Q: The target is shikimate kinase AroL from Escherichia coli: MTQPLFLIGIDKPTVKRIGKGHSDRCFTTAPRPDQWLQSQLNMTVAEIVEREEWAGFRARETAALEAVTAPSTVIATGGGIILTEFNRHFMQNNGIVVYLCAPVSVLVNRLQAAPEEDLRPTLTGKPLSEEVQEVLEERDALYREVAHIIIDATNEPSQVISEIRSALAQTINC

The starting minibinder is: MSRRRRRLLRRLARRFVREYRRENGGPKVSVRKAFLHFFLEVMDAEDVSDKDAAEFSKEFLKENQ

Modelled complex:
């Protein structure tokens, strides 16, 4: 039986994909906290926020994180999970935290997935990629503070999973 | 994405952007930067397709910048 593996990072699709692929002898994939929460309430996140405000949603997100955490599981988390101090300490104290680094271009591409035209500069004249970089840099410090393992997630999913397993083998006998 | 879901997300995005900007420096925080935080915290949890997310983002920023 091993400690839980928490996957964090700014790019939710990457975190989800790696979490699904990381099932093996030592780990099974847990329900994501947002999935668990929505299934328990039969509501979307937007509906929860409308009913209970942001503070209510954040409290439920913490409860969901605690509820899905179990030994020998991989837990893919949302990009905002690290914004709550309790969640950061909970993950650090209860498992191994893996930060999946994604490049700016991934987020820019997601915002432009139907690109008749690029998003225009803001009132300050900054390009979209510069503002995405600013947001990423603001969160990067929190991710690095929490993480036990930091992985470059730009490689193919199988390579990323292999790198995670290699890093874990130095700490987990499975 | 349904019209009801889009209207709810638009309403929430406007409120989030207003509140985020107020709490984080007012005019120094652009509408787009505040919206990027909404995108990462809410839209990703909604499992909205990349196409729907891009269309929503484009429309929101056109209307609110």

All structures and outcomes here are computed predictions, and real binding may differ.

The first round combines L36I and D44E. Binder Leu36 rests against target Leu111, Glu131, Val132 and Val135, while Asp44 touches Lys12 and forms a salt bridge with Arg110. What happens?

A: Predicted binding is about the same, so the starting design remains the parent. Ile36 has the same neighbors. Glu44 keeps the bridge and hydrogen-bonds to the Lys12 backbone, but nears the target's negative Asp11, possibly offsetting any gain.

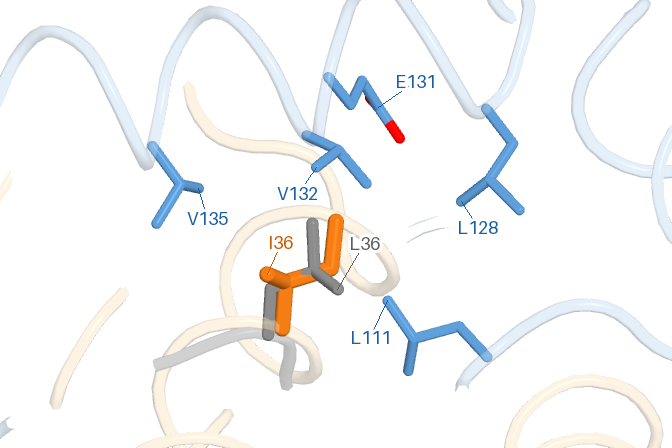
L36I beside target Leu111, Val132 and Val135, with the old side chain gray, the new one orange and target residues blue. Throughout, dashed lines are the polar contacts of just the one model drawn; the description keeps to bonds found in a majority of the models.

Q: What about A45I with Q65H? Binder Ala45 touches target Val45 and hydrogen-bonds through its backbone to Gln38; Gln65 grazes Thr122 and Leu123.

A: The pair leaves predicted binding essentially unchanged and is dropped. Ile45 keeps those contacts and adds Asp34, so there seems to be room for it. His65 has no stable partner.

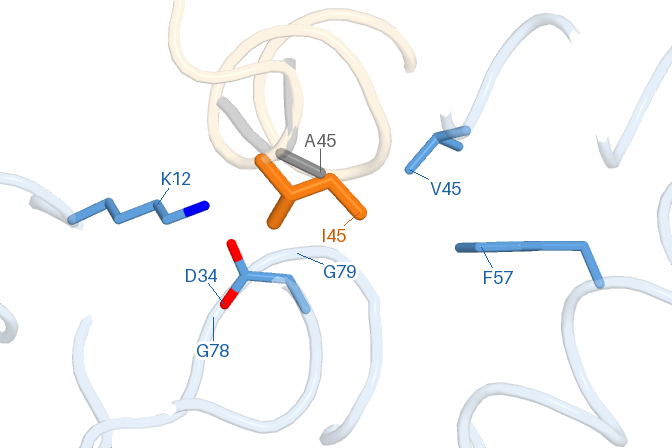
A45I with target Asp34, Val45 and Phe57.

Q: And R32Q? Binder Arg32, in helix 2, touches target Thr122 and Leu128, hydrogen-bonds to the Lys126 and Pro127 backbone, and pairs with Glu131.

A: Predicted binding holds steady, and the parent stays. Gln32 still touches Leu128 and hydrogen-bonds to Glu131, suggesting the positive charge is dispensable.

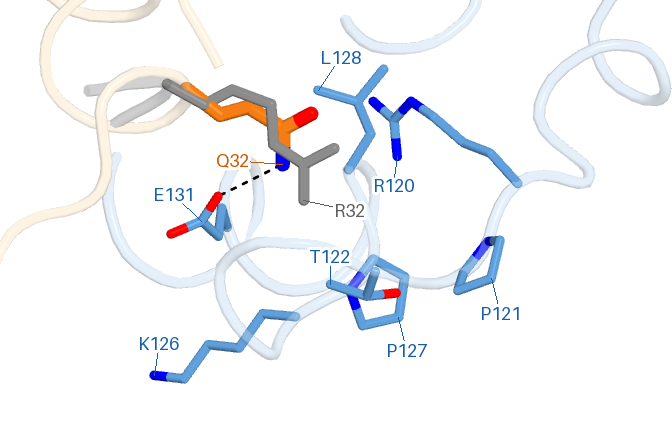
R32Q with target Lys126, Pro127, Leu128 and Glu131.

Q: Binder Arg15, in helix 1, forms a salt bridge with target Glu53. What does R15K do?

A: It makes little predicted difference and is not kept. Lysine forms the same bridge, so either positive side chain appears to serve.

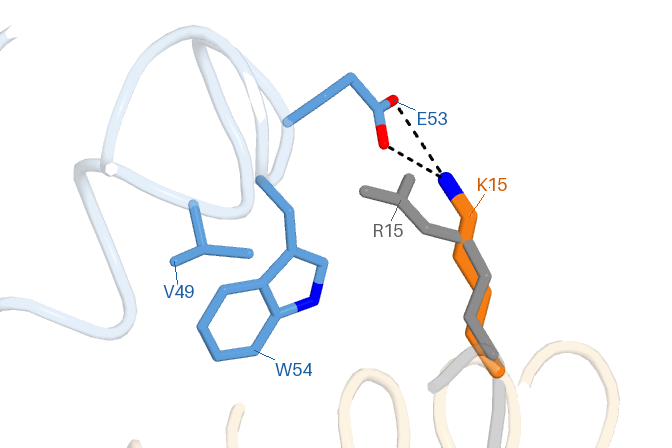
R15K with target Glu53 and Trp54.

Q: How does D50Q fare? Binder Asp50, in helix 3, only brushes target Arg110.

A: It is a comparable predicted binder, so the parent stands. Gln50 just skims Asn109 and Arg110, probably too lightly to matter.

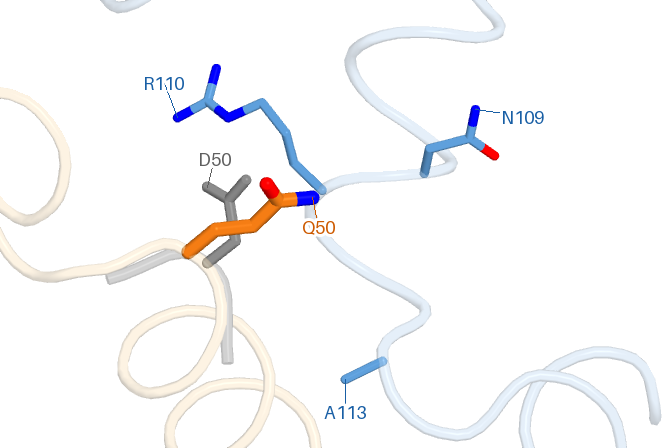
D50Q with target Asn109 and Arg110.

Q: E41D shortens binder Glu41, which bridges to target Arg58 and Arg139 and touches Leu83. What follows?

A: Predicted binding hardly moves, and Glu41 stays. Aspartate loses Leu83 but reaches both arginines, so charge may count for more than length.

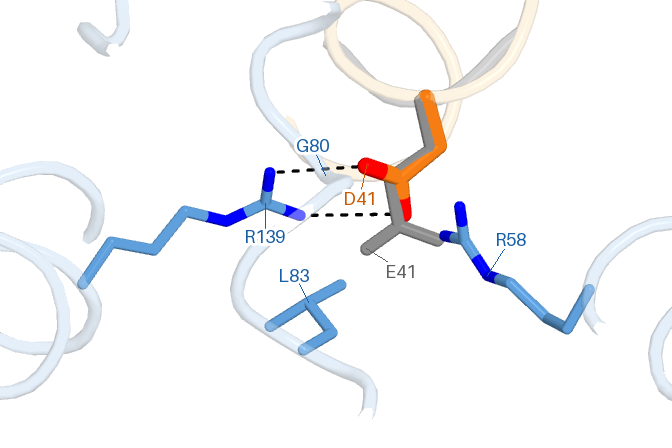
E41D with target Arg58, Leu83 and Arg139.

Q: What about F16Y, where binder Phe16 lies against target Trp54?

A: This is an equivalent predicted binder and is set aside. Tyrosine's ring also meets Trp54, and its hydroxyl finds no evident target partner.

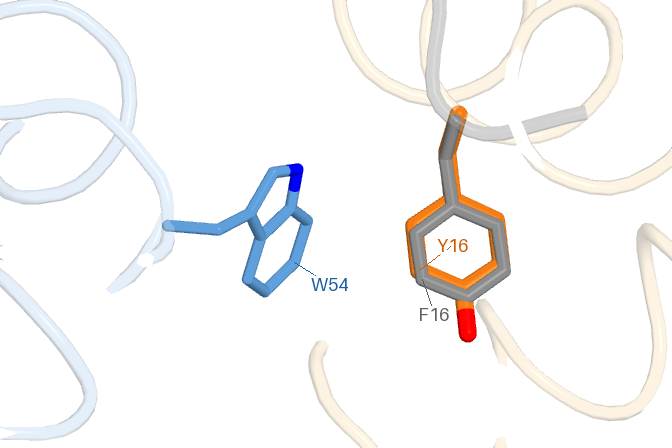
F16Y beside target Trp54.

Q: D50W returns to binder Asp50, with its faint touch on target Arg110. What is the result?

A: It is predicted to diminish binding and is discarded. Trp50 presses against Pro13, Leu107 and Arg110, while binder Phe39 and Asp44 both lose Arg110. Since glutamine is tolerated, the bulky ring probably disrupts more useful contacts than it makes.

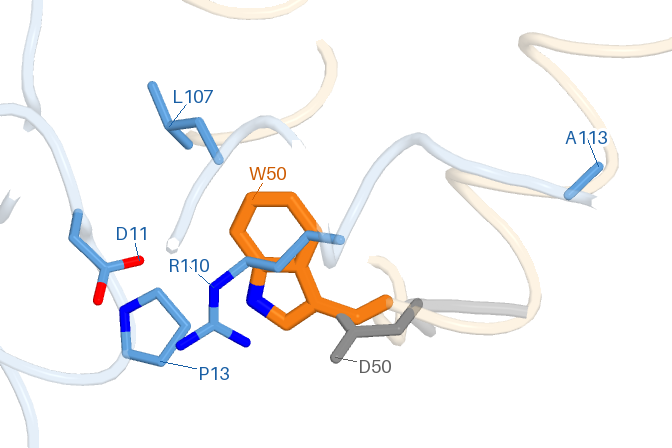
D50W with target Pro13, Leu107 and Arg110.

Q: Binder Glu46 sits against target Val45 and Ala46 and hydrogen-bonds to their backbone. What does E46Q do?

A: Predicted binding is about level, and Glu46 is retained. Gln46 merely grazes Thr44, Val45 and Ala46; the contacts do not explain why losing the hydrogen bonds costs so little.

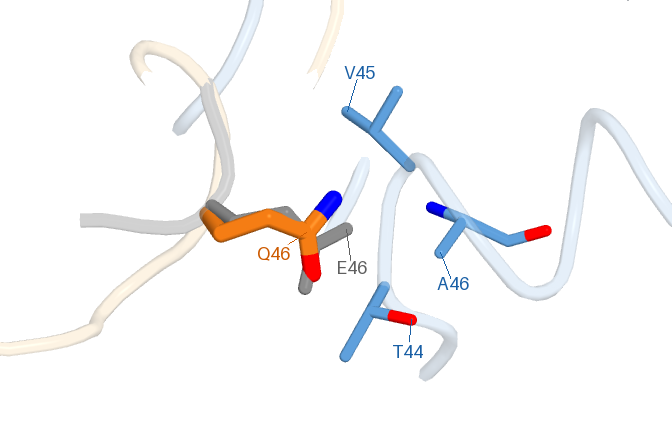
E46Q with target Thr44, Val45 and Ala46.

Q: And K33E? Binder Lys33, in helix 2, forms salt bridges with target Glu134 and Glu138 and touches Val135.

A: This is a poorer predicted binder, so Lys33 stays. Glu33 puts a negative charge beside both glutamates, likely turning attraction into repulsion.

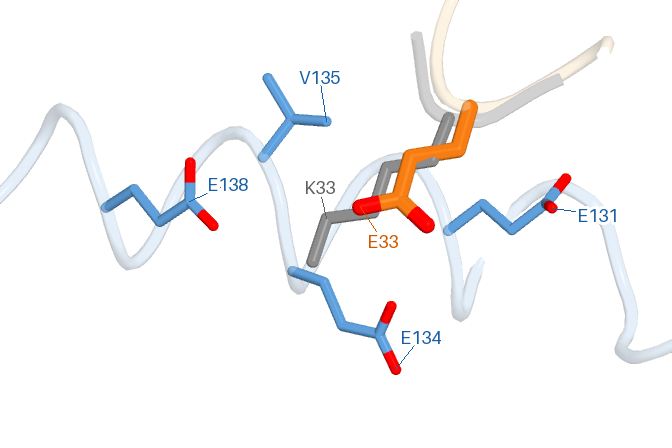
K33E with target Glu134, Val135 and Glu138.

Q: What if R32Q and L36I come together? Binder Arg32 contacts target Thr122, Lys126, Pro127, Leu128 and Glu131; Leu36 contacts Leu111, Glu131, Val132 and Val135.

A: Together they are predicted to boost binding, and this becomes the parent. Gln32 touches Leu128 and hydrogen-bonds to Glu131. Ile36 trades Leu111 for Leu128, while binder Phe35 and Ser57 pick up Leu111. Neither mutation helped in its earlier setting, so the two, one helical turn apart, may jointly settle the helix against this hydrophobic patch.

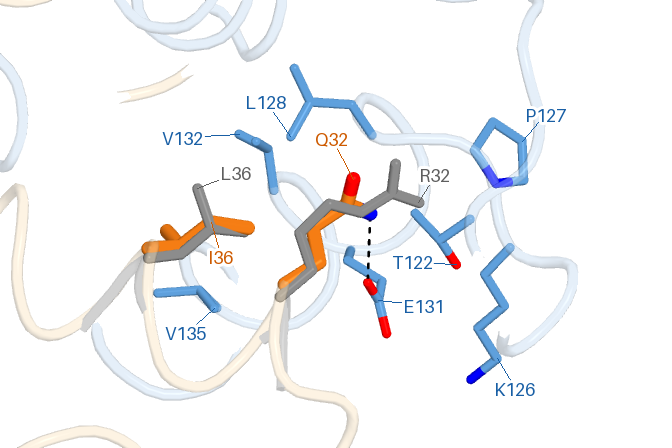
R32Q and L36I with target Leu128, Glu131, Val132 and Val135.

Q: Binder Val42, in helix 2, leans on target Trp54. How does V42T fare?

A: It gives a better predicted binder and is carried forward. Thr42 hydrogen-bonds to Trp54, and binder Leu12 now reaches that ring too. Threonine is shaped like valine, so its hydroxyl probably adds a bond without needing extra room.

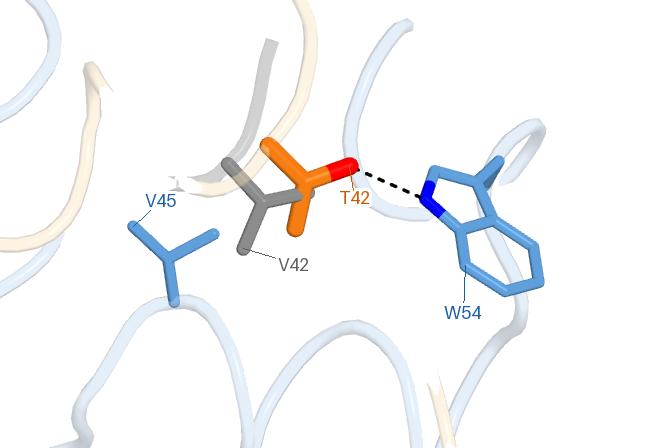
V42T with target Val45 and Trp54.

Q: What about A45P? Binder Ala45 touches target Val45, and its backbone hydrogen-bonds to Gln38.

A: The mutation is predicted to diminish binding and is dropped. Pro45 loses both contacts and meets Pro13 instead. Isoleucine kept them, so the likely cause is proline's rigid backbone, which lacks an amide hydrogen and can distort a helix.

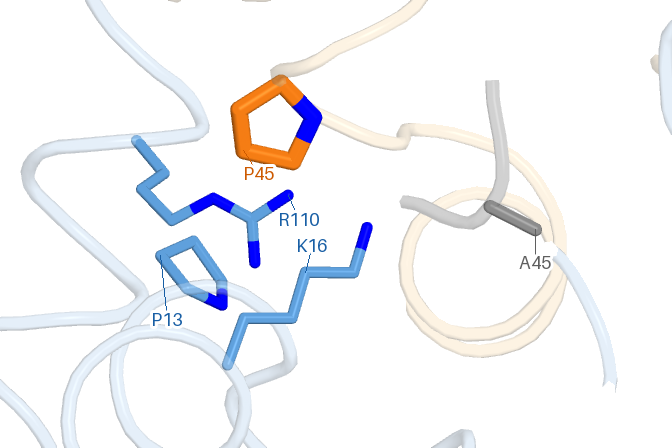
A45P with target Pro13, Lys16 and Arg110, the parent overlaid on the new pose.

Q: This round pairs F39Y with D44E. Binder Phe39 rests on target Leu107, Arg110 and Leu111; Asp44 contacts Lys12 and bridges to Arg110. What happens?

A: Predicted binding is much the same, and neither is kept. Both residues lose Arg110, which pairs with binder Asp50 instead. Glu44 hydrogen-bonds to the Lys12 and Gly79 backbone but again approaches Asp11, so gains and losses may cancel.

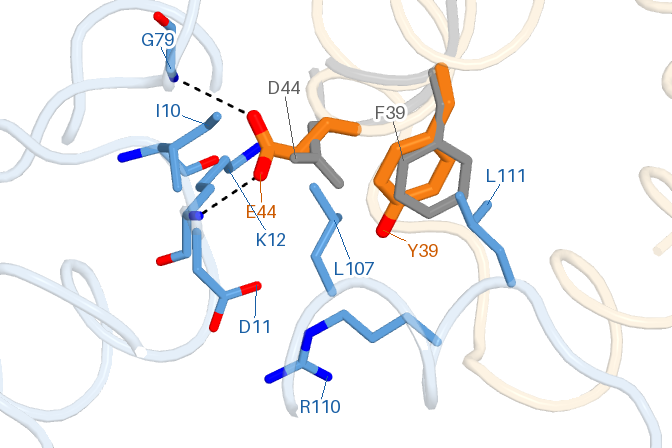
F39Y and D44E with target Asp11, Lys12, Leu107 and Arg110.

Q: And D47G? In the parent, binder Asp47, in the loop after helix 2, only skims target Lys16 and Arg32.

A: The result is a better predicted binder and the new parent. Gly47 just brushes Lys12, but binder Leu40 gains a backbone hydrogen bond with Gly80, and Asp44 engages target Arg32 and the Gly79 backbone. Glycine's flexibility may let the end of the helix seat more closely.

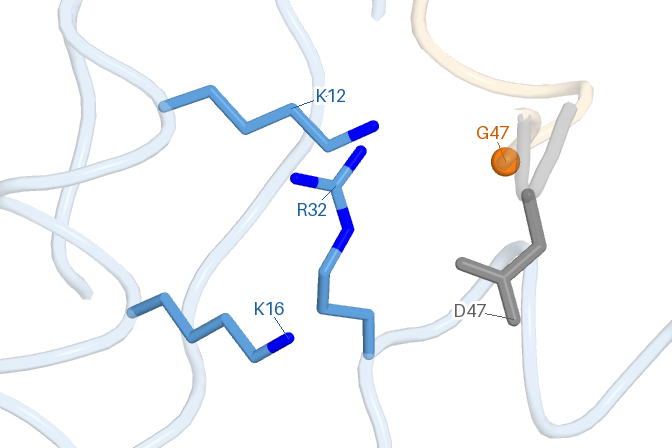
D47G with target Lys12, Lys16 and Arg32.

Q: Binder Lys58, in helix 3, lightly touches target Leu111. What does K58R do?

A: It leaves predicted binding about where it was, so Lys58 stays. The new arginine rests on Gln112, apparently a peripheral contact of little value.

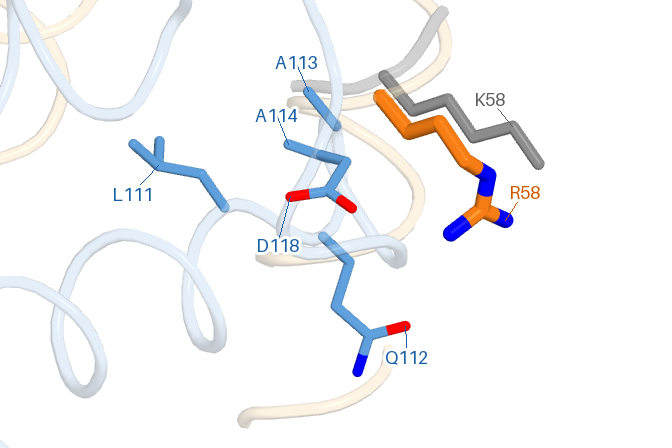
K58R with target Leu111 and Gln112.

Q: What about K33P, replacing the binder lysine that pairs with target Glu134 and Glu138 and touches Val135?

A: It is predicted to diminish binding and is not adopted. Pro33 touches only Glu131. Proline may also strain the helix, but both replacements here lose the salt bridges, pointing to a need for positive charge.

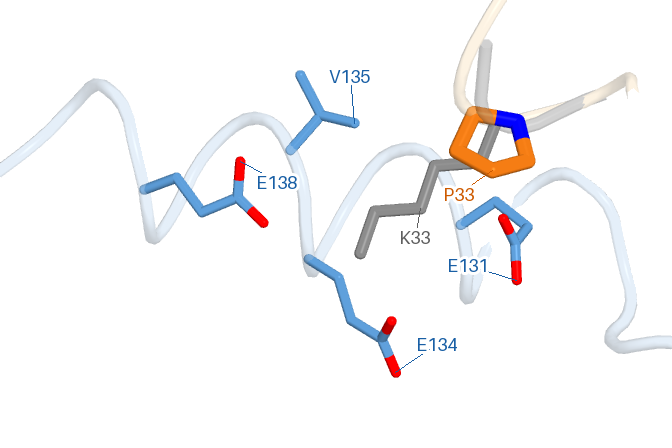
K33P with target Glu131, Glu134 and Glu138.

Q: How do R15S and L40I fare together? Binder Arg15 bridges to target Glu53 and touches Trp54; Leu40 nestles against Ile10, Leu107 and Arg139, its backbone bonded to Gly80.

A: They make a far poorer predicted binder, and the parent stands. Ser15 hydrogen-bonds to Trp54 but loses the bridge that lysine preserved. Ile40 keeps its side-chain neighbors but loses the Gly80 bond, and binder Asp44 loses target Arg32. The missing charge, isoleucine's branching near the backbone, or both could be responsible.

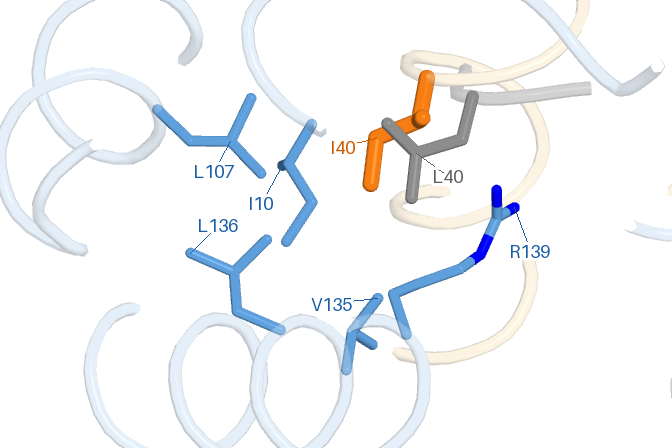
L40I with target Ile10, Leu107 and Arg139.

Q: Which design is best overall?

A: The one carrying R32Q, L36I, V42T and D47G, a far better predicted binder than the start: MSRRRRRLLRRLARRFVREYRRENGGPKVSVQKAFIHFFLETMDAEGVSDKDAAEFSKEFLKENQ

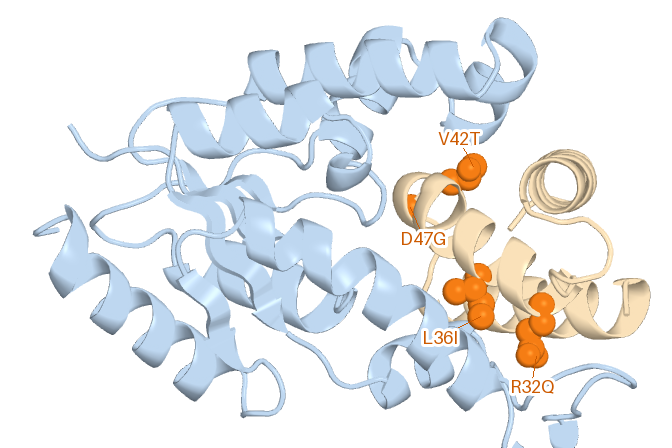
The final complex, with the target pale blue, the binder pale orange and side chains that differ from the start as orange spheres.

Q: What does this target want from a binder?

A: The predictions favor a helix 2 that lays hydrophobic Phe35, Ile36, Phe39 and Leu40 along target Ile10, Leu107, Leu111, Leu128, Val132 and Val135, with Gln32 accompanying Ile36. They favor complementary charges nearby: binder Lys33 facing Glu134 and Glu138, an acid at 41 facing Arg139, and Asp44 facing target Arg32 and Arg110.

Target Trp54 suits a hydrogen-bonding threonine at binder position 42, with Leu12, Phe16 and Phe38 around it. Helix 1 also offers positive residues at 4, 11 and 15 to target Glu47, Glu50 and Glu53, while glycine suits the binder's loop at 47.

The predictions disfavor an acid at binder position 33, proline at 33 or 45, tryptophan at 50 and, most strongly, serine at 15 combined with isoleucine at 40.